The target is the enamine deaminase RidA: MAAKITRTNPATVRAPTGYTHGVTIEGAERRVIISGQVGITPDGTIPETGEAQIAQALANLKAVLDAHGLTTGNVVKTTVFLTDRALLGAYRTARAAMFSGEVPASTLLFVAGLADPRFVVEVEAEAVA

The starting nanobody, numbered sequentially along its chain: QVQLAESGGGLVQAGGSLRLSCAASGRSSNVIPDGWFRQAPGKERDFVAGISLMDGVAYYADSVKGRFTITRDNYKNTLYLQMDSLKPEDTAVYYCKGAVINRRKGSWRTVWGQGTLVTVSS

This is the structural model for those sequences.
Amino acid sequence: MAAKITRTNPATVRAPTGYTHGVTIEGAERRVIISGQVGITPDGTIPETGEAQIAQALANLKAVLDAHGLTTGNVVKTTVFLTDRALLGAYRTARAAMFSGEVPASTLLFVAGLADPRFVVEVEAEAVA
Amino acid sequence: QVQLAESGGGLVQAGGSLRLSCAASGRSSNVIPDGWFRQAPGKERDFVAGISLMDGVAYYADSVKGRFTITRDNYKNTLYLQMDSLKPEDTAVYYCKGAVINRRKGSWRTVWGQGTLVTVSS
């Protein structure tokens, strides 16, 4: 039995772009909490550009979803950490490509650094089914 | 009720330019156009360009970066896509996307235009 997911964007708050203000989850059989994914390949390579790290972090998120038999439509929350304001546009582009139609609730922050100073992006997520 | 209407499509030679417009019909305070997508024959709809409603900053797909420019005229409530250095690969139906207030439900909903065809010949 699939979870009932209701997405609510009240008109009393500014219209969101690429995310949902509130996501209600009812009757979920599974709740998958996904550790923050950084821009590192399975063999330990860190891509040279911030755009490539963002792509890799989202690919890693997708891979965790796949391992659980889930899709991006099951994602109800993301928390995004960037180390450089110049990467905001690149992240928004990658998000728009990944989350079409059914978009999660989201928090995006700029932080002083991540666990390795070479990382420029980390994305944690929660999905339900 | 509220619709987005794209215009400015057509046939153009490679290397040429087109400017697409997306205007809202109905009550102007109810709709906010914010992005462009495209769908080439036999392919899924792809993101092209957007403007964040939070900070007004534009962002672009890698395939169009440096060639396309999205702008928004808040006074006219109109979204534009300036497409320069067009390539045959840009051939697609271009769709405008926006947010509209449903006052009866008190919520924002996504609205799409009907699309405008851009054909780039070699």
């Amino acid at each position: 039995m699939a979870a009932k997911i209701t997405r609510t964007n009240p008109a009393t708050v500014r219209a969101p772009t690429g995310y949902t203000h509130g996501v209600t989850i009812e009757g979920a059989e599974r709740r998958v909490i996904i550790s923050g994914q950084v821009g590192i390949t399975p063999d330990g390579t860190i891509p040279e550009t911030g755009e490539a790290q963002i792509a890799q972090a989202l690919a890693n998120l997708k891979a965790v979803l796949d391992a659980h038999g889930l899709t991006t439509g099951n994602v109800v929350k993301t928390t995004v950490f960037l180390t450089d304001r110049a990467l905001l546009g690149a992240y928004r582009t990658a998000r728009a490509a990944m989350f079409s139609g059914e978009v999660p609730a989201s928090t995006l922050l700029f932080v002083a650094g991540l666990a390795d100073p070479r990382f420029v992006v980390e994305v944690e997520a929660e999905a339900v089914a | 009720q509220v619709q987005l209407a794209e215009s400015g499509g057509g046939l153009v030679q490679a290397g040429g330019s087109l400017r697409l417009s997306c205007a809202a019909s109905g009550r102007s305070s109810n709709v906010i156009p914010d992005g462009w997508f495209r769908q080439a024959p036999g392919k899924e709809r792809d993101f092209v360009a957007g403007i964040s409603l939070m900070d007004g900053v534009a962002y672009y797909a890698d395939s169009v970066k440096g060639r396309f420019t999205i702008t928004r005229d808040n006074y006219k409530n109109t979204l534009y896509l300036q497409m320069d250095s067009l390539k045959p690969e840009d051939t697609a139906v271009y769709y405008c996307k926006g947010a509209v207030i449903n006052r009866r439900k008190g919520s924002w909903r996504t609205v799409w235009g009907q699309g405008t065809l851009v054909t780039v010949s070699s």

All structures and binding outcomes here are computational predictions, and none has been measured.

## Round 1: positions 52 and 106

The binder changes S to D at position 52 in CDR2 and G to D at position 106 in CDR3. S52 hydrogen-bonds to target R92, and G106 pairs backbones with target A11. The result is a predicted gain, and the variant becomes the incumbent. D106 keeps the backbone bond, and binder M54 now meets R14. D52 forms a salt bridge with R92, the likeliest benefit, though neither mutation is tested alone.

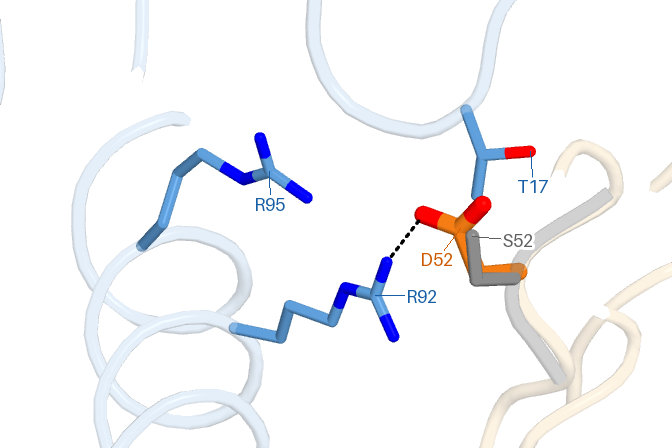
S to D at position 52 beside target T17, R92 and R95, with the old side chain gray, the new orange and the target blue. Here and below, any dashes link polar atoms that lie close in one sampled model; the text follows the consensus of the predictions, so the two can differ.

## Round 2: positions 53 and 59

CDR2 takes L to S at position 53 and Y to F at position 59. L53 rests against target A15 and bonds through its backbone to R14 and T17; Y59 covers target G89 and R92. The variant scores above the incumbent and replaces it. S53 adds hydrogen bonds to T17 and the A15 backbone, suggesting that this target loop welcomes a small polar group. F59 also reaches T93 and may share the credit.

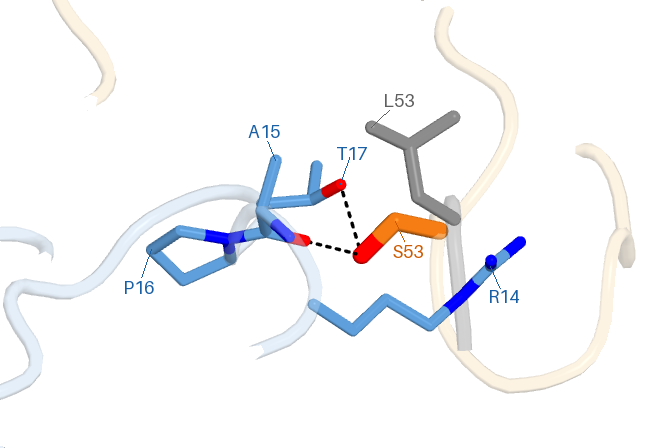
L to S at position 53, with target R14 through T17.

## Round 3: positions 53, 55, 106 and 107

The mutations are S to F at position 53, D to T at 55, D to E at 106 and S to T at 107. S53 bonds to the target loop, D55 salt-bridges R92, D106 holds A11, and S107 grazes N9 through A11. A large predicted loss follows, with no reliable placement of the binder. Losing both a hydroxyl and a charge could be responsible.

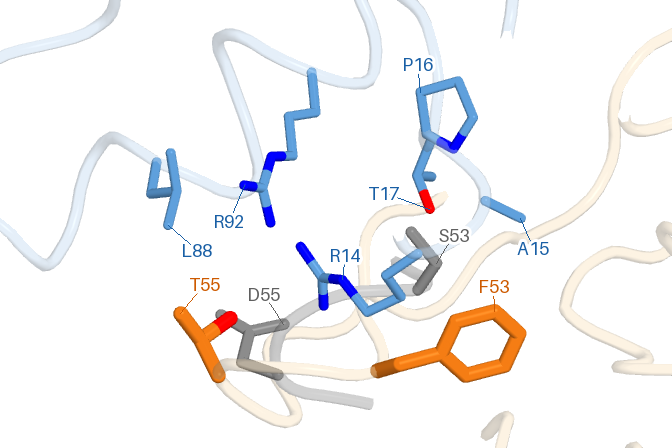
S to F at position 53 and D to T at 55, near target A15, T17 and R92.

## Round 4: positions 52, 57, 106 and 108

This round combines D to Y at position 52, V to E at 57, D to M at 106 and W to Y at 108. D52 pairs with target R92, which V57 only brushes. D106 bonds to A11, while W108 lies against N9, A11 and A15 and hydrogen-bonds to the N9 and V13 backbones. The variant scores far below the incumbent. Its pose is uncertain, leaving the removed salt bridge as one suspect among several.

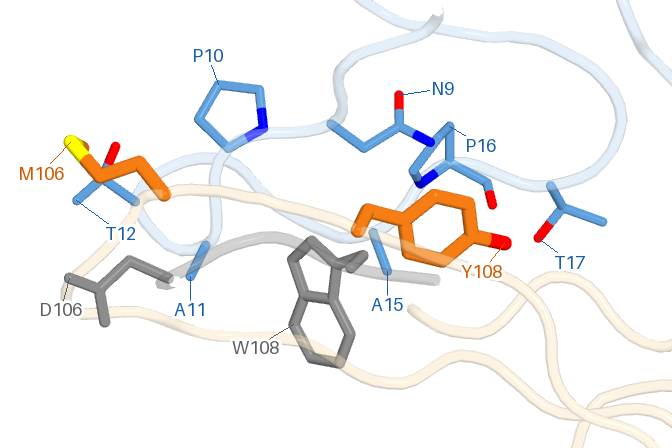
W to Y at position 108 and D to M at 106, laid onto the incumbent's pose near target N9, A11 and A15.

## Round 5: positions 34, 53, 101 and 107

The binder receives D to Q at position 34 in CDR1, S to K at 53, I to Y at 101 and S to V at 107. S53 bonds to the target loop and I101 contacts A11; D34 and S107 skim T17 and N9, respectively. The predicted loss is large. Although Q34 gains bonds to P16 and T17, Y101 retains A11 and V107 meets N9, K53 forfeits the serine's hydrogen bonds. A long cation probably sits poorly beside target R14.

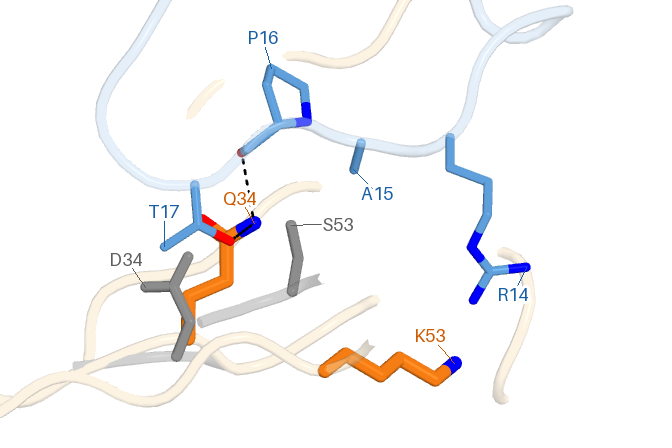
S to K at position 53 and D to Q at 34, with target R14 through T17.

## Round 6: positions 54 and 108

M to W at position 54 accompanies W to L at position 108. M54 leans on target R14, and W108 spans N9 to A15. Together they score well below the incumbent. W54 scarcely reaches R14, L108 gives up A11 and V13, and binder D106 loses its backbone bond to A11. New contacts from binder R103 and D106 apparently cannot compensate.

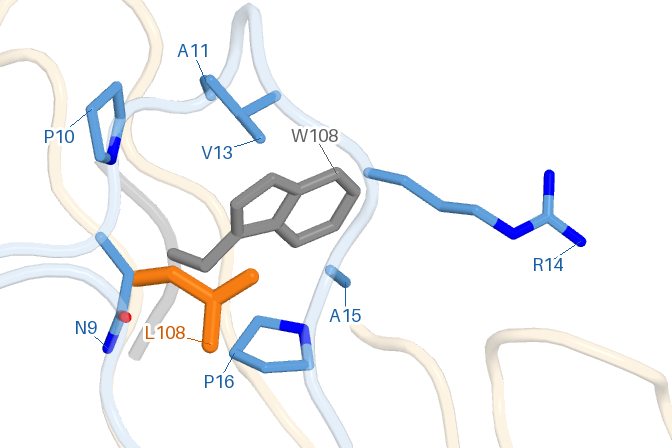
W to L at position 108, with target N9, A11, V13 and A15.

## Round 7: positions 53 and 106

Here the mutations are S to I at position 53, which bonds to target R14, A15 and T17, and D to F at position 106, which bonds to A11. Again there is a large predicted loss. I53 touches R14 and A15 but retains only its backbone bond to T17. F106 preserves the A11 bond, so the lost bonds at 53 are the more visible explanation.

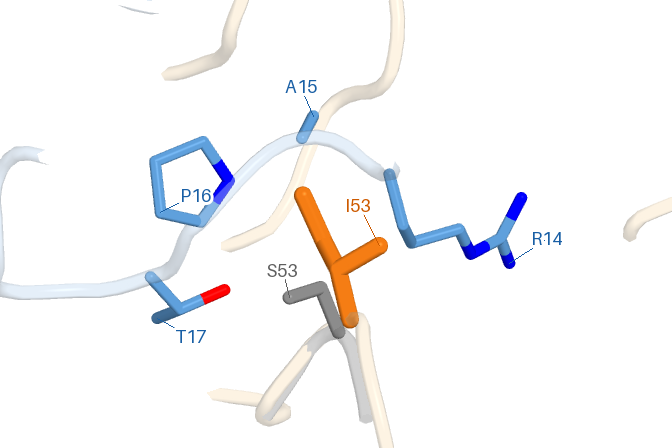
S to I at position 53, with target R14 through T17.

## Round 8: positions 32 and 108

CDR1 takes I to M at position 32, on the fringe of target A15, and CDR3 takes W to I at position 108, which covers N9, A11 and A15. The variant scores about level with the incumbent, which stays. M32 remains peripheral. I108 loses the V13 bond but keeps the other contacts and adds P10, while binder D106 gains bonds to the A11 and T12 backbones. Tryptophan thus seems replaceable when neighboring contacts hold.

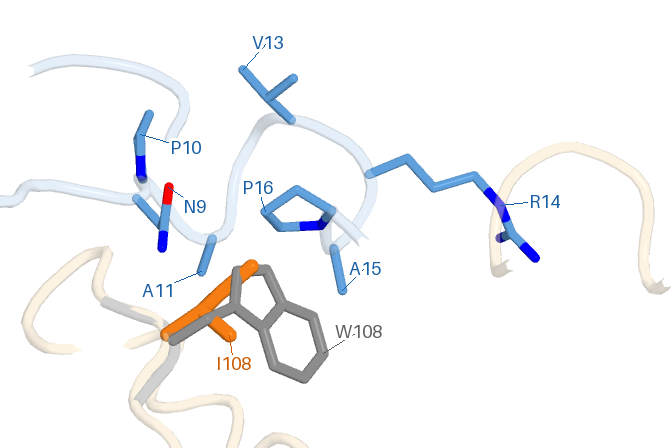
W to I at position 108, with target N9, P10, A11 and A15.

## Round 9: positions 52, 53, 55 and 59

CDR2 changes D to G at position 52, S to A at 53, D to E at 55 and F to D at 59. Both aspartates pair with target R92, S53 bonds to the loop, and F59 covers G89, R92 and T93. The design falls far below the incumbent and has no dependable pose. Removing a charge, a hydroxyl and a ring together plausibly dismantles CDR2's hold.

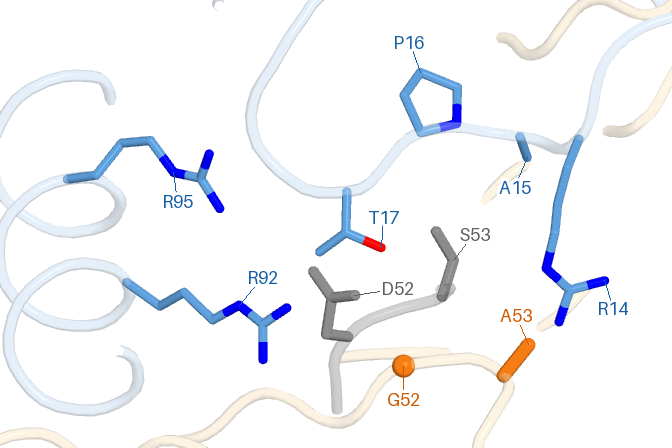
S to A at position 53 and D to G at 52, laid onto the incumbent's pose near target T17 and R92.

## Round 10: positions 53, 55, 57 and 106

The variant carries S to N at position 53, D to T at 55, V to I at 57 and D to L at 106. S53 bonds to the target loop, D55 salt-bridges R92, V57 grazes R92, and D106 holds A11. It suffers a large predicted loss. N53 and L106 preserve their predecessors' bonds, I57 stays marginal, and binder I51 and F59 gain contact with T17. T55 loses the salt bridge, the most evident cost.

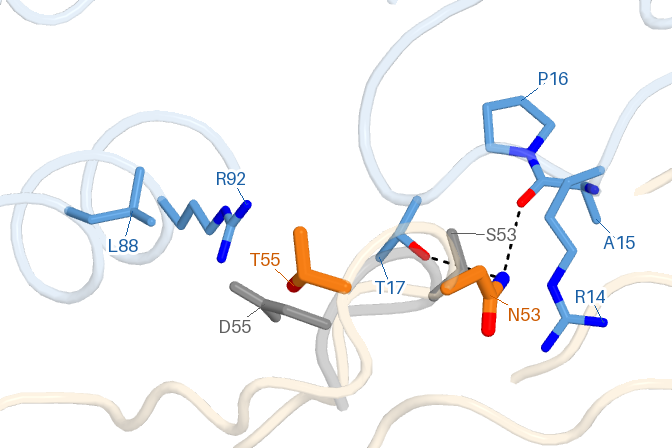
S to N at position 53 and D to T at 55, near target A15, T17 and R92.

## Round 11: positions 53 and 54

S to M at position 53 joins M to W at position 54, replacing the serine bonded to the target loop and the methionine against R14. This pair scores far below the incumbent. W54 spreads across V13, R14, Y19 and H21 and bonds to Y19, but M53 has only backbone hydrogen bonds. Extra surface seemingly cannot replace the polar fit, although W54 may itself be unfavorable.

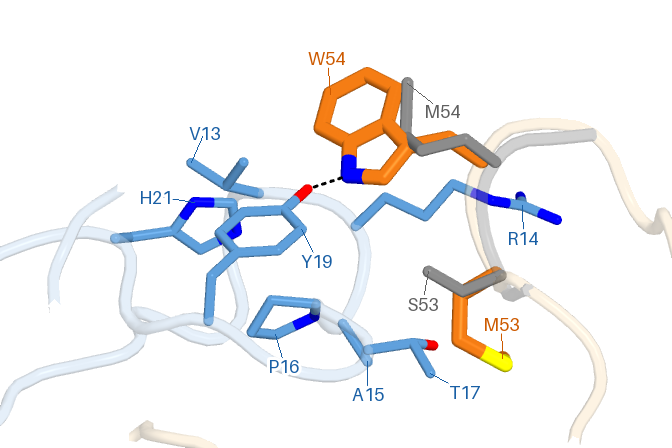
S to M at position 53 and M to W at 54, with target R14, T17, Y19 and H21.

## Round 12: positions 34, 52, 59 and 108

The mutations are D to H at position 34, D to Q at 52, F to D at 59 and W to V at 108. D34 skims target T17, D52 and F59 engage R92, and W108 spans N9 to A15. The outcome is a large predicted loss, without a trustworthy pose. Weakening the hold on helix and loop simultaneously may explain it.

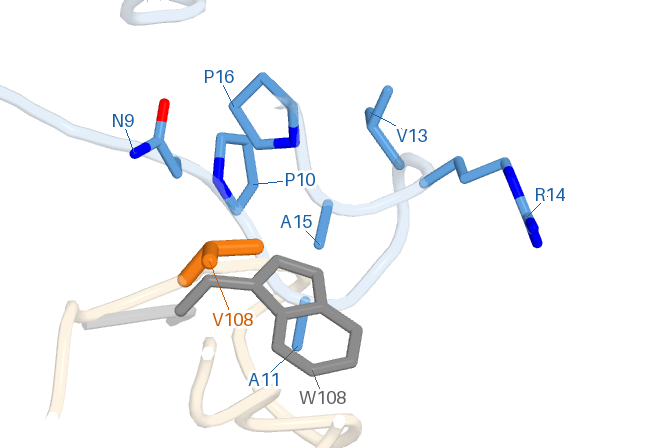
W to V at position 108, laid onto the incumbent's pose near target N9, A11 and A15.

## Round 13: positions 51, 53, 101 and 107

The binder changes I to V at position 51, S to N at 53, I to L at 101 and S to I at 107. I51 brushes target T17, S53 bonds to the loop, I101 contacts A11, and S107 grazes N9 through A11. A predicted gain makes this the incumbent. V51, N53 and L101 reproduce the earlier contacts, while I107 settles against N9, a possible source of the improvement. Asparagine's tolerance here suggests that round 10 suffered from its other mutations.

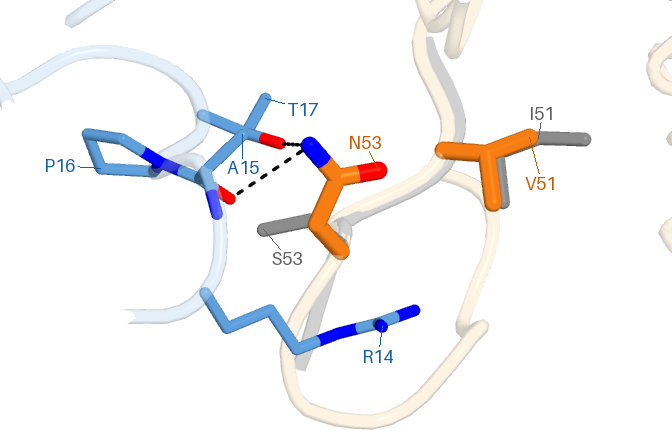
S to N at position 53 and I to V at 51, with target R14 through T17.

## Round 14: positions 32, 52, 53 and 107

This variant has I to F at position 32, D to S at 52, N to H at 53 and I to V at 107. I32 borders target A15, D52 salt-bridges R92, N53 bonds to the loop, and I107 contacts N9. It scores far below the incumbent. V107 retains N9, but F32 makes no stable contact, S52 offers only a hydrogen bond, and H53 loses the side-chain bonds. Binder D34, M54 and F59 also shed contacts, suggesting a broadly loosened interface.

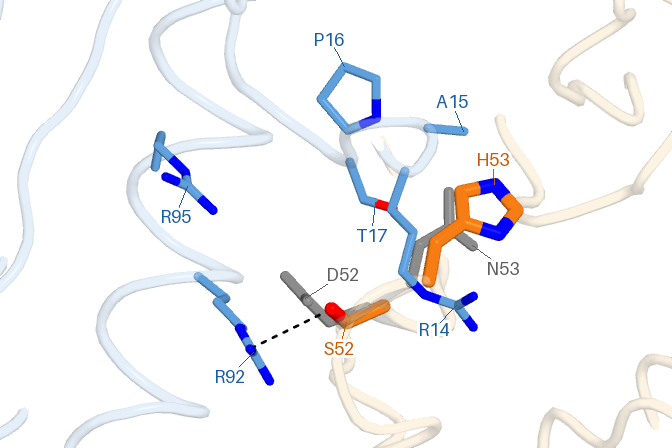
N to H at position 53 and D to S at 52, near target A15, T17 and R92.

## Round 15: positions 34, 51, 52 and 59

The mutations are D to N at position 34, V to M at 51, D to Q at 52 and F to D at 59. In the incumbent, D34 hydrogen-bonds to target T17, V51 brushes it, and D52 and F59 engage R92. The predicted loss is large and the pose unresolved. As in round 12, neutralizing 52 and replacing the ring at 59 are plausible causes.

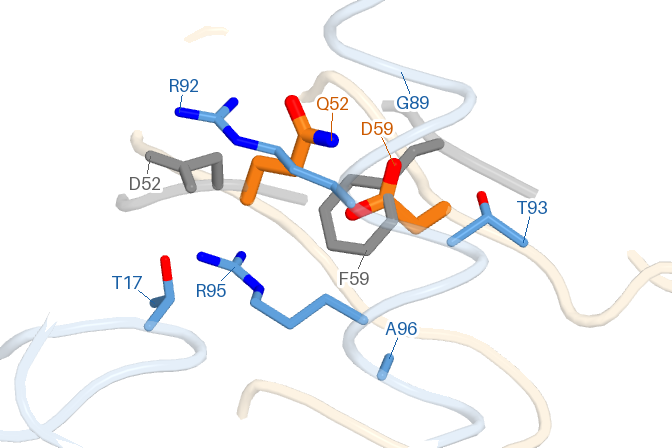
F to D at position 59 and D to Q at 52, near target G89, R92 and T93.

## What the target favors

The best design, from round 13, scores far above the start and has a confidently predicted interface: QVQLAESGGGLVQAGGSLRLSCAASGRSSNVIPDGWFRQAPGKERDFVAGVDNMDGVAFYADSVKGRFTITRDNYKNTLYLQMDSLKPEDTAVYYCKGAVLNRRKDIWRTVWGQGTLVTVSS

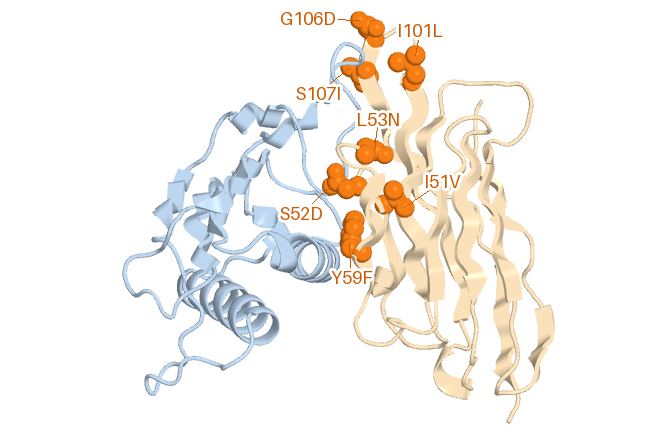
The final complex, with the target pale blue, the binder pale orange and side chains that differ from the start as orange spheres.

On the target helix, the predictions favor aspartates at binder positions 52 and 55 to pair with R92, and an aromatic ring at 59 over G89, R92 and T93. Framework residues F47 and Y60 support this patch at T93 and A96.

On the target loop, they favor serine or asparagine at binder position 53 to hydrogen-bond with A15 and T17, flanked by D34 at T17 and M54 at R14. CDR3 holds N9 and A11 through backbone bonds from 106 and 108, with hydrophobic side chains at 101, 107 and 108; tryptophan or isoleucine can serve at 108.

The predictions disfavor neutralizing 52 or 55, bulky or cationic residues at 53, tryptophan at 54, and aspartate at 59. Every replacement of D106 also accompanies a loss. Because all mutations come in combinations, these preferences remain inferences.